The target is a DUF1508 domain-containing protein from Mycobacteriaceae.

Target sequence: MYFTVTVTGDANRFPTWALYGDNHQMVAWAGEGFDSQSNATRAATAFKSGAATARYETFQDSGGSWRWRAWRSSDKVAASGESFDSRHNAERAAENVRANAPYATGP

Starting minibinder sequence: NKAEGLSKKELEKIKKKLFNTLSEIYKEFGDDSGGFLPMMSHLIEGFFKTKDPKEQRRFLNALVKASKKARKKFGDYAKQLLKLLDKLQ

Modelled complex:
Amino acid sequence: MYFTVTVTGDANRFPTWALYGDNHQMVAWAGEGFDSQSNATRAATAFKSGAATARYETFQDSGGSWRWRAWRSSDKVAASGESFDSRHNAERAAENVRANAPYATGP
Amino acid sequence: NKAEGLSKKELEKIKKKLFNTLSEIYKEFGDDSGGFLPMMSHLIEGFFKTKDPKEQRRFLNALVKASKKARKKFGDYAKQLLKLLDKLQ
Repeated sequence: MYFTVTVTGDANRFPTWALYGDNHQMVAWAGEGFDSQSNATRAATAFKSGAATARYETFQDSGGSWRWRAWRSSDKVAASGESFDSRHNAERAAENVRANAPYATGP
Repeated sequence: NKAEGLSKKELEKIKKKLFNTLSEIYKEFGDDSGGFLPMMSHLIEGFFKTKDPKEQRRFLNALVKASKKARKKFGDYAKQLLKLLDKLQ
């Protein structure tokens, strides 16, 4: 796994962070944009440090696809990079991030 | 892959069309496009930047997988991405 700090949207370049597997599948992202690359980097570092103890929630979106998000207190600190066909697959994906994000390279 | 049979000019044209499609998605969906745009931007850049054929294949596979999953939310834009990616497979 490796972290990146990237921008979202072509016309409005919002810095964010994302986490990729070695096959380059996005396994997590911040779930939001930040004011700067420095803020995105700080958020990714904080998530990496707290990933093992964050609260992971799986839920169905309005389209019926399964997703996960991670919370620290009332703050969302990560979200799934993709949607899933089942709750089990979303739970497995969240567990993979929880277990491996602390050992990822970067940000 | 088909990318090896394409000229540098043809590859640059495909890259430009991929990014133009992402720009159109952002114009229509704004922030509702979510993590799809940063993901696709990273994967496109990785595919065209790497010189390692194994890494090139991994980026392309990730692009195709992400675009197939995007069909539900982004409709014809996802189909347009897949059509462009097929030229590289």

All structures and outcomes here are computed predictions rather than measurements, so real binding may differ.

## Mutant 1: F59K, A62N

With F59K and A62N in binder helix 3, the mutant is far inferior by the score to the starting design, which serves as the first reference. Phe59 and Ala62 both rest against target His24, and once they are replaced the binder cannot be placed reliably. Polar side chains may spoil a nonpolar seat for the histidine ring, though neither replacement is tested alone.

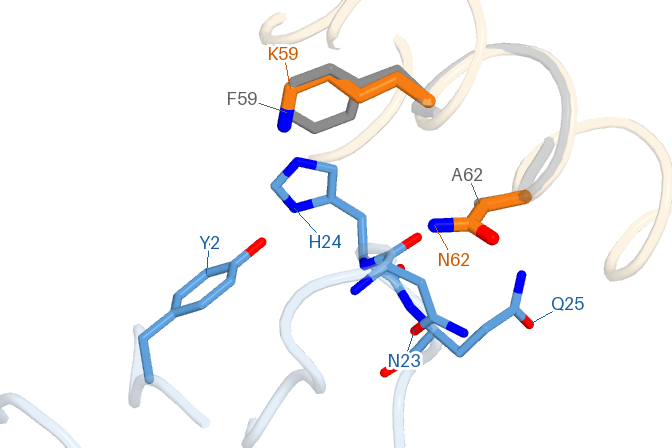
F59K and A62N overlaid on the reference pose near target Asn23, His24 and Gln25, with old side chains in gray, new ones in orange and target residues in blue. Throughout, dashed lines are the polar contacts of just the one model drawn; some don't hold up in repeat predictions, and the text doesn't count them.

## Mutant 2: G34E, R58H

G34E in helix 2 and R58H in helix 3 give a far inferior mutant. In the reference, Gly34 only grazes target Trp29, and Arg58 skims the target loop from Asp22 to His24. The mutant's docking is uncertain, and such faint contacts do not explain so large a drop.

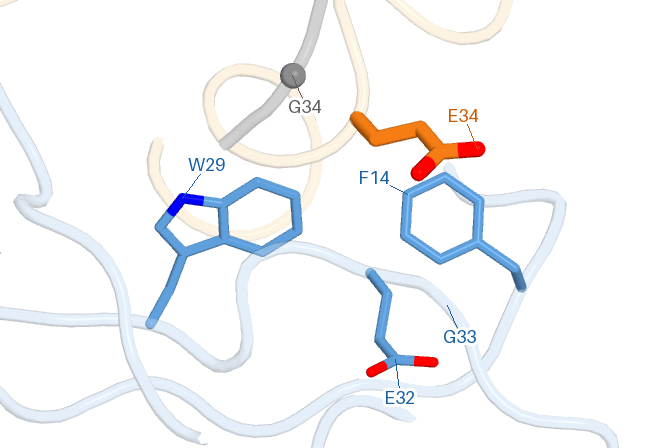
G34E beside target Phe14, Trp29, Glu32 and Gly33.

## Mutant 3: E55F

On its own, E55F in helix 3 is far inferior by the score. Glu55 hydrogen-bonds to target His24, which a phenyl ring cannot do in the same way. The mutant finds no convincing placement, perhaps because it both removes that polar partner and adds bulk.

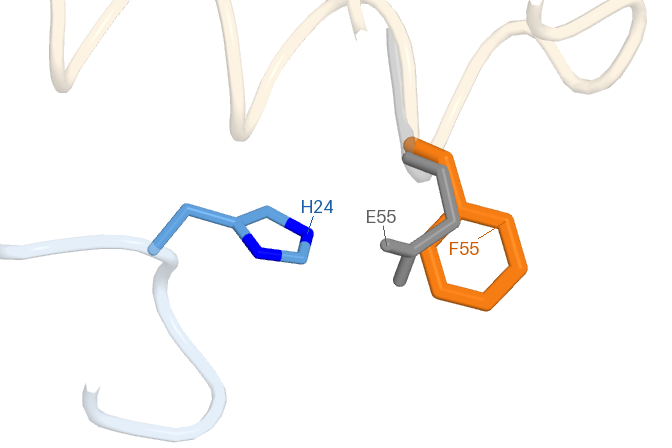
E55F overlaid on the reference pose next to target His24.

## Mutant 4: E55Q

The replacement E55Q is inferior to the reference. Gln55 keeps the hydrogen bond to target His24, while elsewhere binder Tyr26 loses contact with target Asn12. Glutamine has nearly the shape of glutamate without its charge, so the carboxylate itself may matter here.

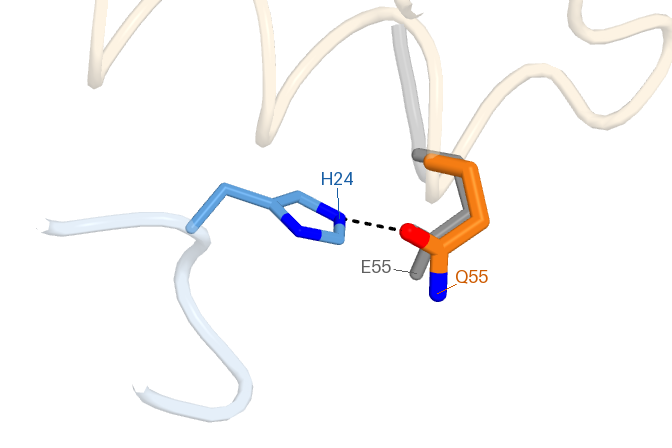
E55Q with target His24.

## Mutant 5: L37I, E55R

Pairing L37I in helix 2 with E55R proves inferior by the score. Leu37 has no lasting target contact, whereas Glu55 bonds to target His24. The mutant's position is too uncertain to assign new contacts. The result fits a preference for glutamate at 55, but the branched isoleucine could also disturb its helix.

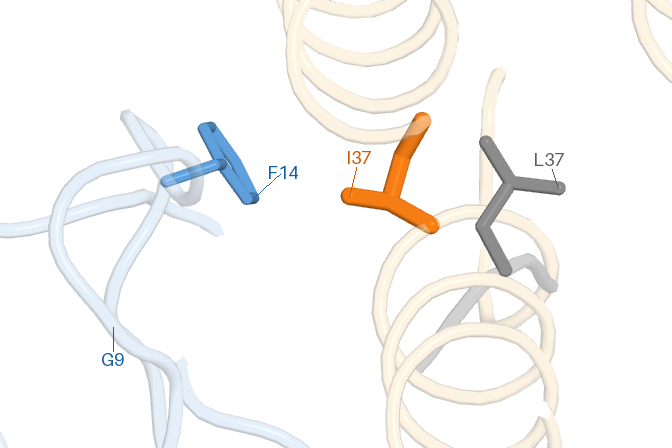
L37I with target Gly9 and Phe14.

## Mutant 6: F19I, G34M

F19I in helix 1 and G34M in helix 2 make a far superior mutant, and both carry forward into the new reference. Where Gly34 only brushed target Trp29, Met34 lies against target Phe14, Trp29 and Glu32. Ile19 lightly touches target Asp10 and Ala11, where Phe19 had no steady contact. Methionine suits aromatic surfaces and favors a helix more than glycine does, but the gain belongs to the pair.

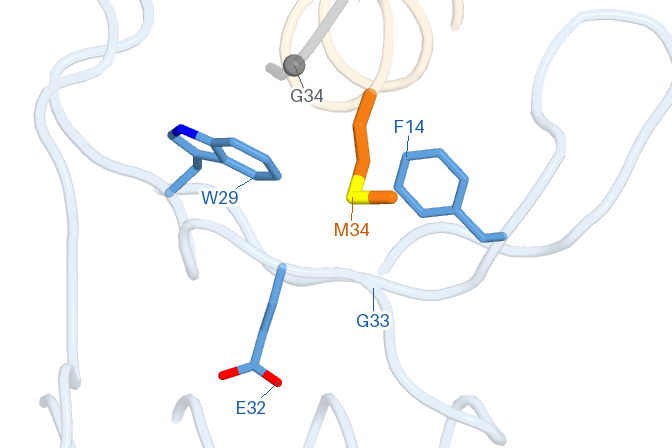
G34M among target Phe14, Trp29, Glu32 and Gly33.

## Mutant 7: H42V, F59Q

H42V in helix 2, combined with F59Q, is far inferior to the new reference. His42 hydrogen-bonds to target Tyr2 and nestles against target Tyr2, Thr4 and Tyr20 on the strands, while Phe59 meets target His24. No dependable complex emerges, plausibly because two interface rings disappear at once.

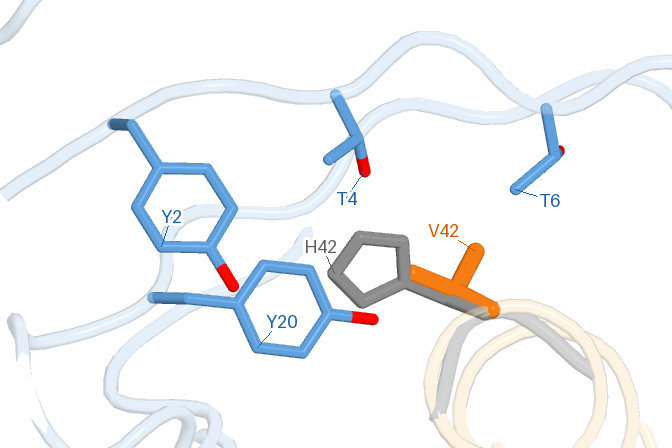
H42V overlaid on the reference pose near target Tyr2, Thr4, Thr6 and Tyr20.

## Mutant 8: M39R, F59Y

By the score, M39R in helix 2 with F59Y is far inferior. In the reference, Met39 leans on target Met26 and Phe59 on target His24; the mutant has no trustworthy pose. A charge and a hydroxyl enter places held by nonpolar side chains, and either could be responsible.

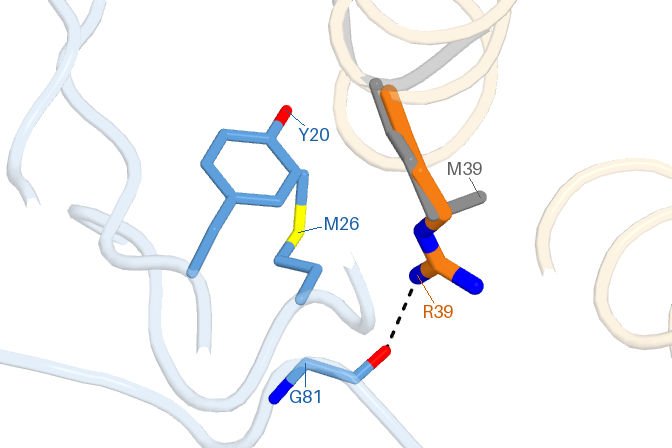
M39R near target Tyr20, Met26 and Gly81.

## Mutant 9: H42Y

The single replacement H42Y is far inferior to the reference. His42 fits against target Tyr2, Thr4 and Tyr20, but with Tyr42 the binder's placement becomes unreliable. Tyrosine is also aromatic and can hydrogen-bond, so the site seems to need histidine's smaller size or its particular bonding geometry.

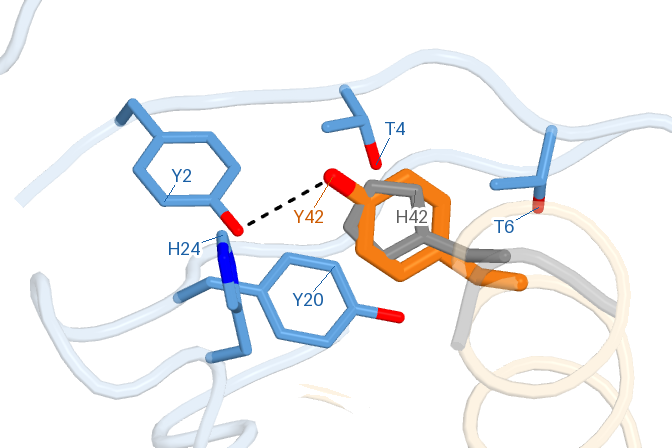
H42Y with target Tyr2, Thr4, Thr6, Tyr20 and His24.

## Mutant 10: I19L, Y26M

I19L and Y26M, both in helix 1, leave the score about level, and the reference stands. Leu19 gives up the faint contacts of Ile19 with target Asp10 and Ala11. Binder Met26 rests on target Arg13, as Tyr26 does in the reference, suggesting that this contact does not require a ring.

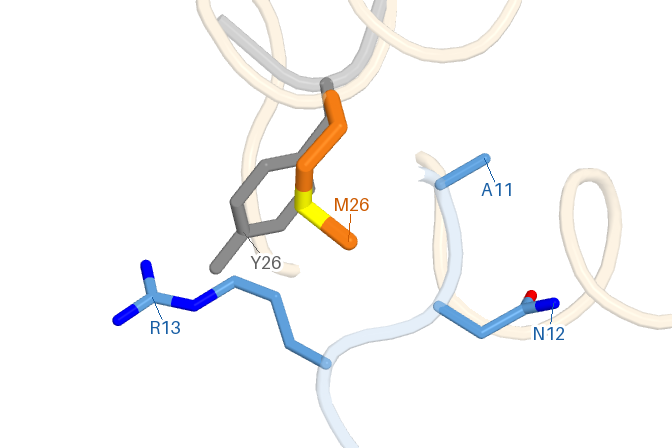
Y26M beside target Ala11, Asn12 and Arg13.

## Mutant 11: P38T

P38T in helix 2 is superior by the score and joins the reference. Pro38 touches target Thr6 and Thr16, whereas Thr38 touches target Thr16 and Met26. Binder His42 also loses its contact with target Thr4. Threonine restores the backbone NH that proline lacks, so the benefit may come from a more regular helix as well as from shifted packing.

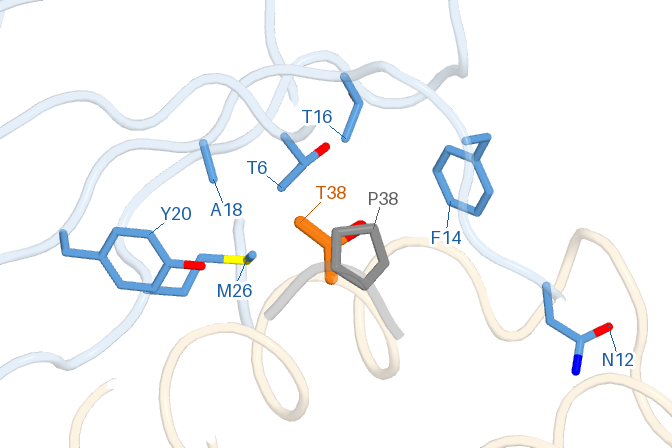
P38T with surrounding target residues, including Thr6, Thr16 and Met26.

## Mutant 12: L43Q, F59S

Together, L43Q in helix 2 and F59S in helix 3 are far inferior. Leu43 and Phe59 both press on target His24, and the mutant does not settle into a credible pose. Two polar replacements probably dismantle the hydrophobic cradle around that ring.

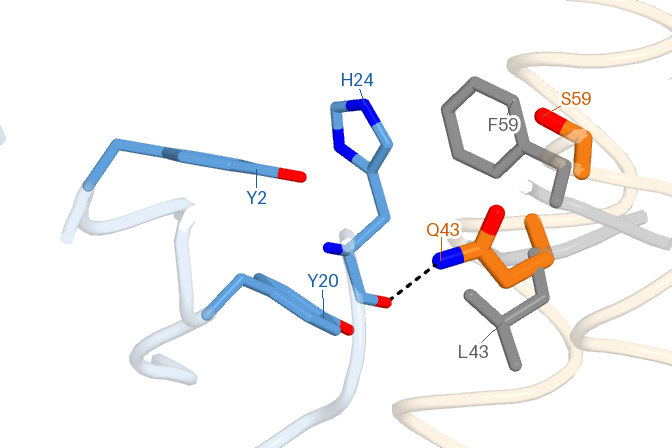
L43Q and F59S near target Tyr2, Tyr20 and His24.

## Mutant 13: G35Q, K65Y

The mutant with G35Q in helix 2 and K65Y in helix 3 is superior by the score and becomes the reference. Gly35 hardly reaches target Met26 and Trp29; Gln35 lies against both and hydrogen-bonds to the backbone of target Ser80 and Gly81. Tyr65 keeps the contact Lys65 made with target Gln25, adding packing and a hydrogen bond to target Glu82.

Elsewhere, binder Tyr26 gains contact with target Phe14, and binder Lys69 bonds to the backbone of target Ser83. Both replacements offer polar groups to the same stretch of the target, which may explain the gain, but their shares cannot be separated.

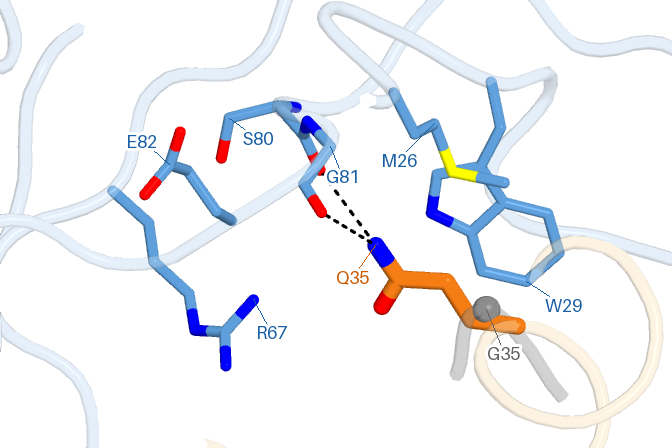
G35Q with target Met26, Trp29, Arg67, Ser80, Gly81 and Glu82.

## Mutant 14: L43H, F59D

L43H with F59D is far inferior to the reference. Like Leu43, His43 touches target His24, and it adds a hydrogen bond to that residue's backbone. Asp59, however, loses the contact Phe59 made there. Binder Glu55 no longer bonds to target His24, and binder Met39 leaves target Met26.

Binder Gln35 trades its bond to target Ser80 for one to Arg67 and settles against Gly81, while binder Thr38 touches target Met26. These additions apparently cannot make up for the disruption around target His24.

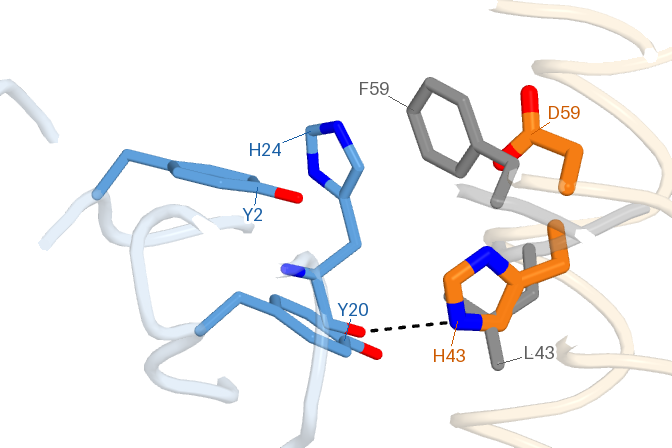
L43H and F59D near target Tyr2, Tyr20 and His24.

## Mutant 15: Y26R, R58K

With Y26R and R58K the mutant is comparable by the score, and neither is kept. Tyr26 rests on target Arg13 and Phe14; Arg26 instead meets target Asn12 and Phe14 and bonds to the backbone of Ala11. Lys58, like Arg58, only skims target Asp22 to His24. Binder Ser23 gains a hydrogen bond to target Asn12, and binder Ser41 touches target Arg13. Extra contacts with this loop bring no evident benefit.

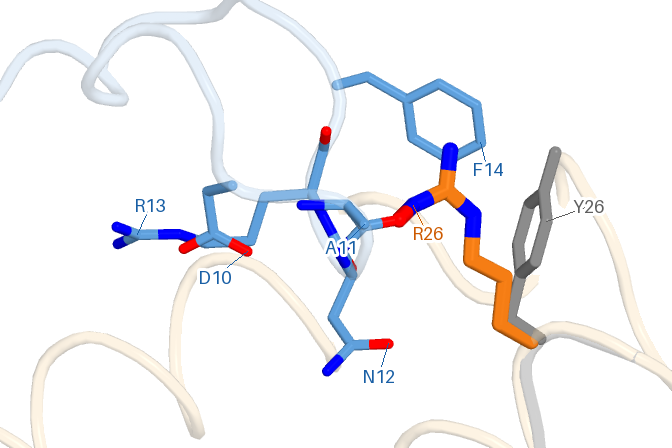
Y26R along target residues Asp10 to Phe14.

## Mutant 16: M34A

M34A is on a par with the reference, which retains Met34. Methionine contacts target Phe14, Trp29, Glu32 and Gly33, while alanine reaches only Phe14. Binder Tyr26 also loses its contact with target Phe14. Methionine's broad packing therefore looks dispensable in this background, which cautions against crediting it for the gain in mutant 6.

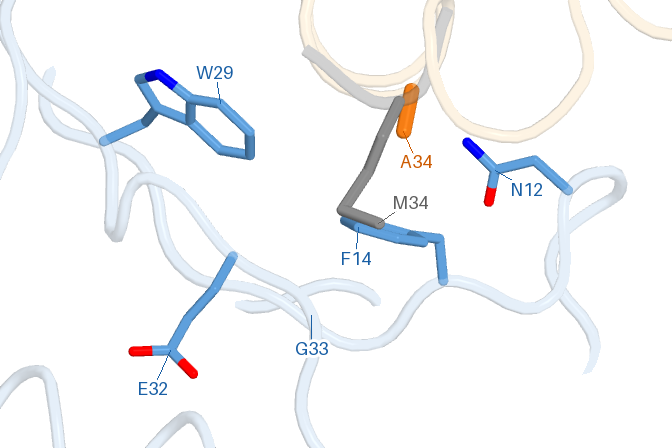
M34A with target Asn12, Phe14, Trp29, Glu32 and Gly33.

## Mutant 17: M34L, R58K

M34L plus R58K is roughly equivalent by the score, so the reference is unchanged. Of the target residues Met34 touches, Leu34 keeps only Trp29, and binder Tyr26 again parts from target Phe14. Lys58 stays at the fringe of target Asp22 to His24. Position 34 appears to accept nonpolar side chains of quite different sizes.

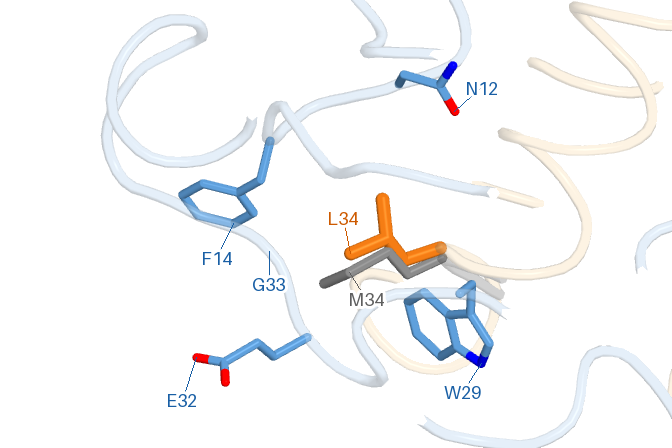
M34L with target Asn12, Phe14, Trp29, Glu32 and Gly33.

## Final design and target preferences

Mutant 13 ranks best overall, carrying F19I, G34M, G35Q, P38T and K65Y. It is far superior to the start by the score, and its interface is predicted with confidence.

Final sequence: NKAEGLSKKELEKIKKKLINTLSEIYKEFGDDSMQFLTMMSHLIEGFFKTKDPKEQRRFLNALVYASKKARKKFGDYAKQLLKLLDKLQ

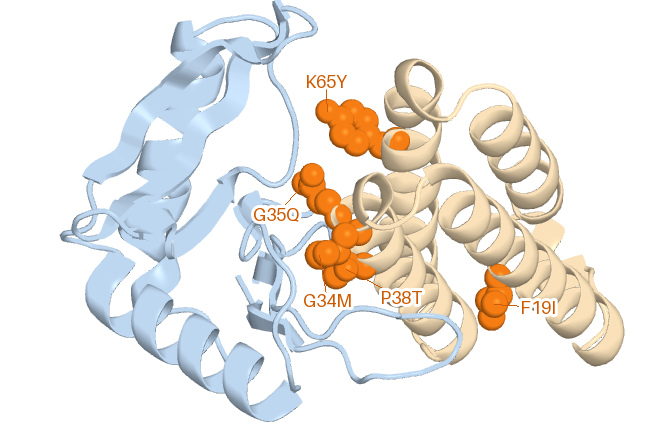
The whole final complex, with the target in pale blue, the binder in pale orange and side chains that differ from the start as orange spheres.

The predictions favor a binder that surrounds target His24 with nonpolar Leu43, Phe59 and Ala62 and offers it a hydrogen bond from Glu55. Nearby, they favor His42 against target Tyr2 and Tyr20, and Met39 against target Met26. The evidence is most direct for Glu55 and His42, where single replacements are inferior; positions 39, 43, 59 and 62 change only in pairs.

Along helix 2, the predictions prefer threonine to proline at 38, against target Thr16, and accept methionine, alanine or leucine at 34, near target Phe14 and Trp29. They favor Gln35 and Tyr65 together as hydrogen-bonding partners for target Ser80 to Glu82, alongside a salt bridge from binder Lys69 to target Glu82. Binder position 26 appears tolerant of tyrosine, methionine or arginine.

For predicted binding, the changes to avoid are polar or charged replacements in the nonpolar group around target His24 and Met26, exchanging His42 even for another ring such as tyrosine, and removing the carboxylate at 55. Glutamate at 34 is also suspect, though it is tested only together with R58H.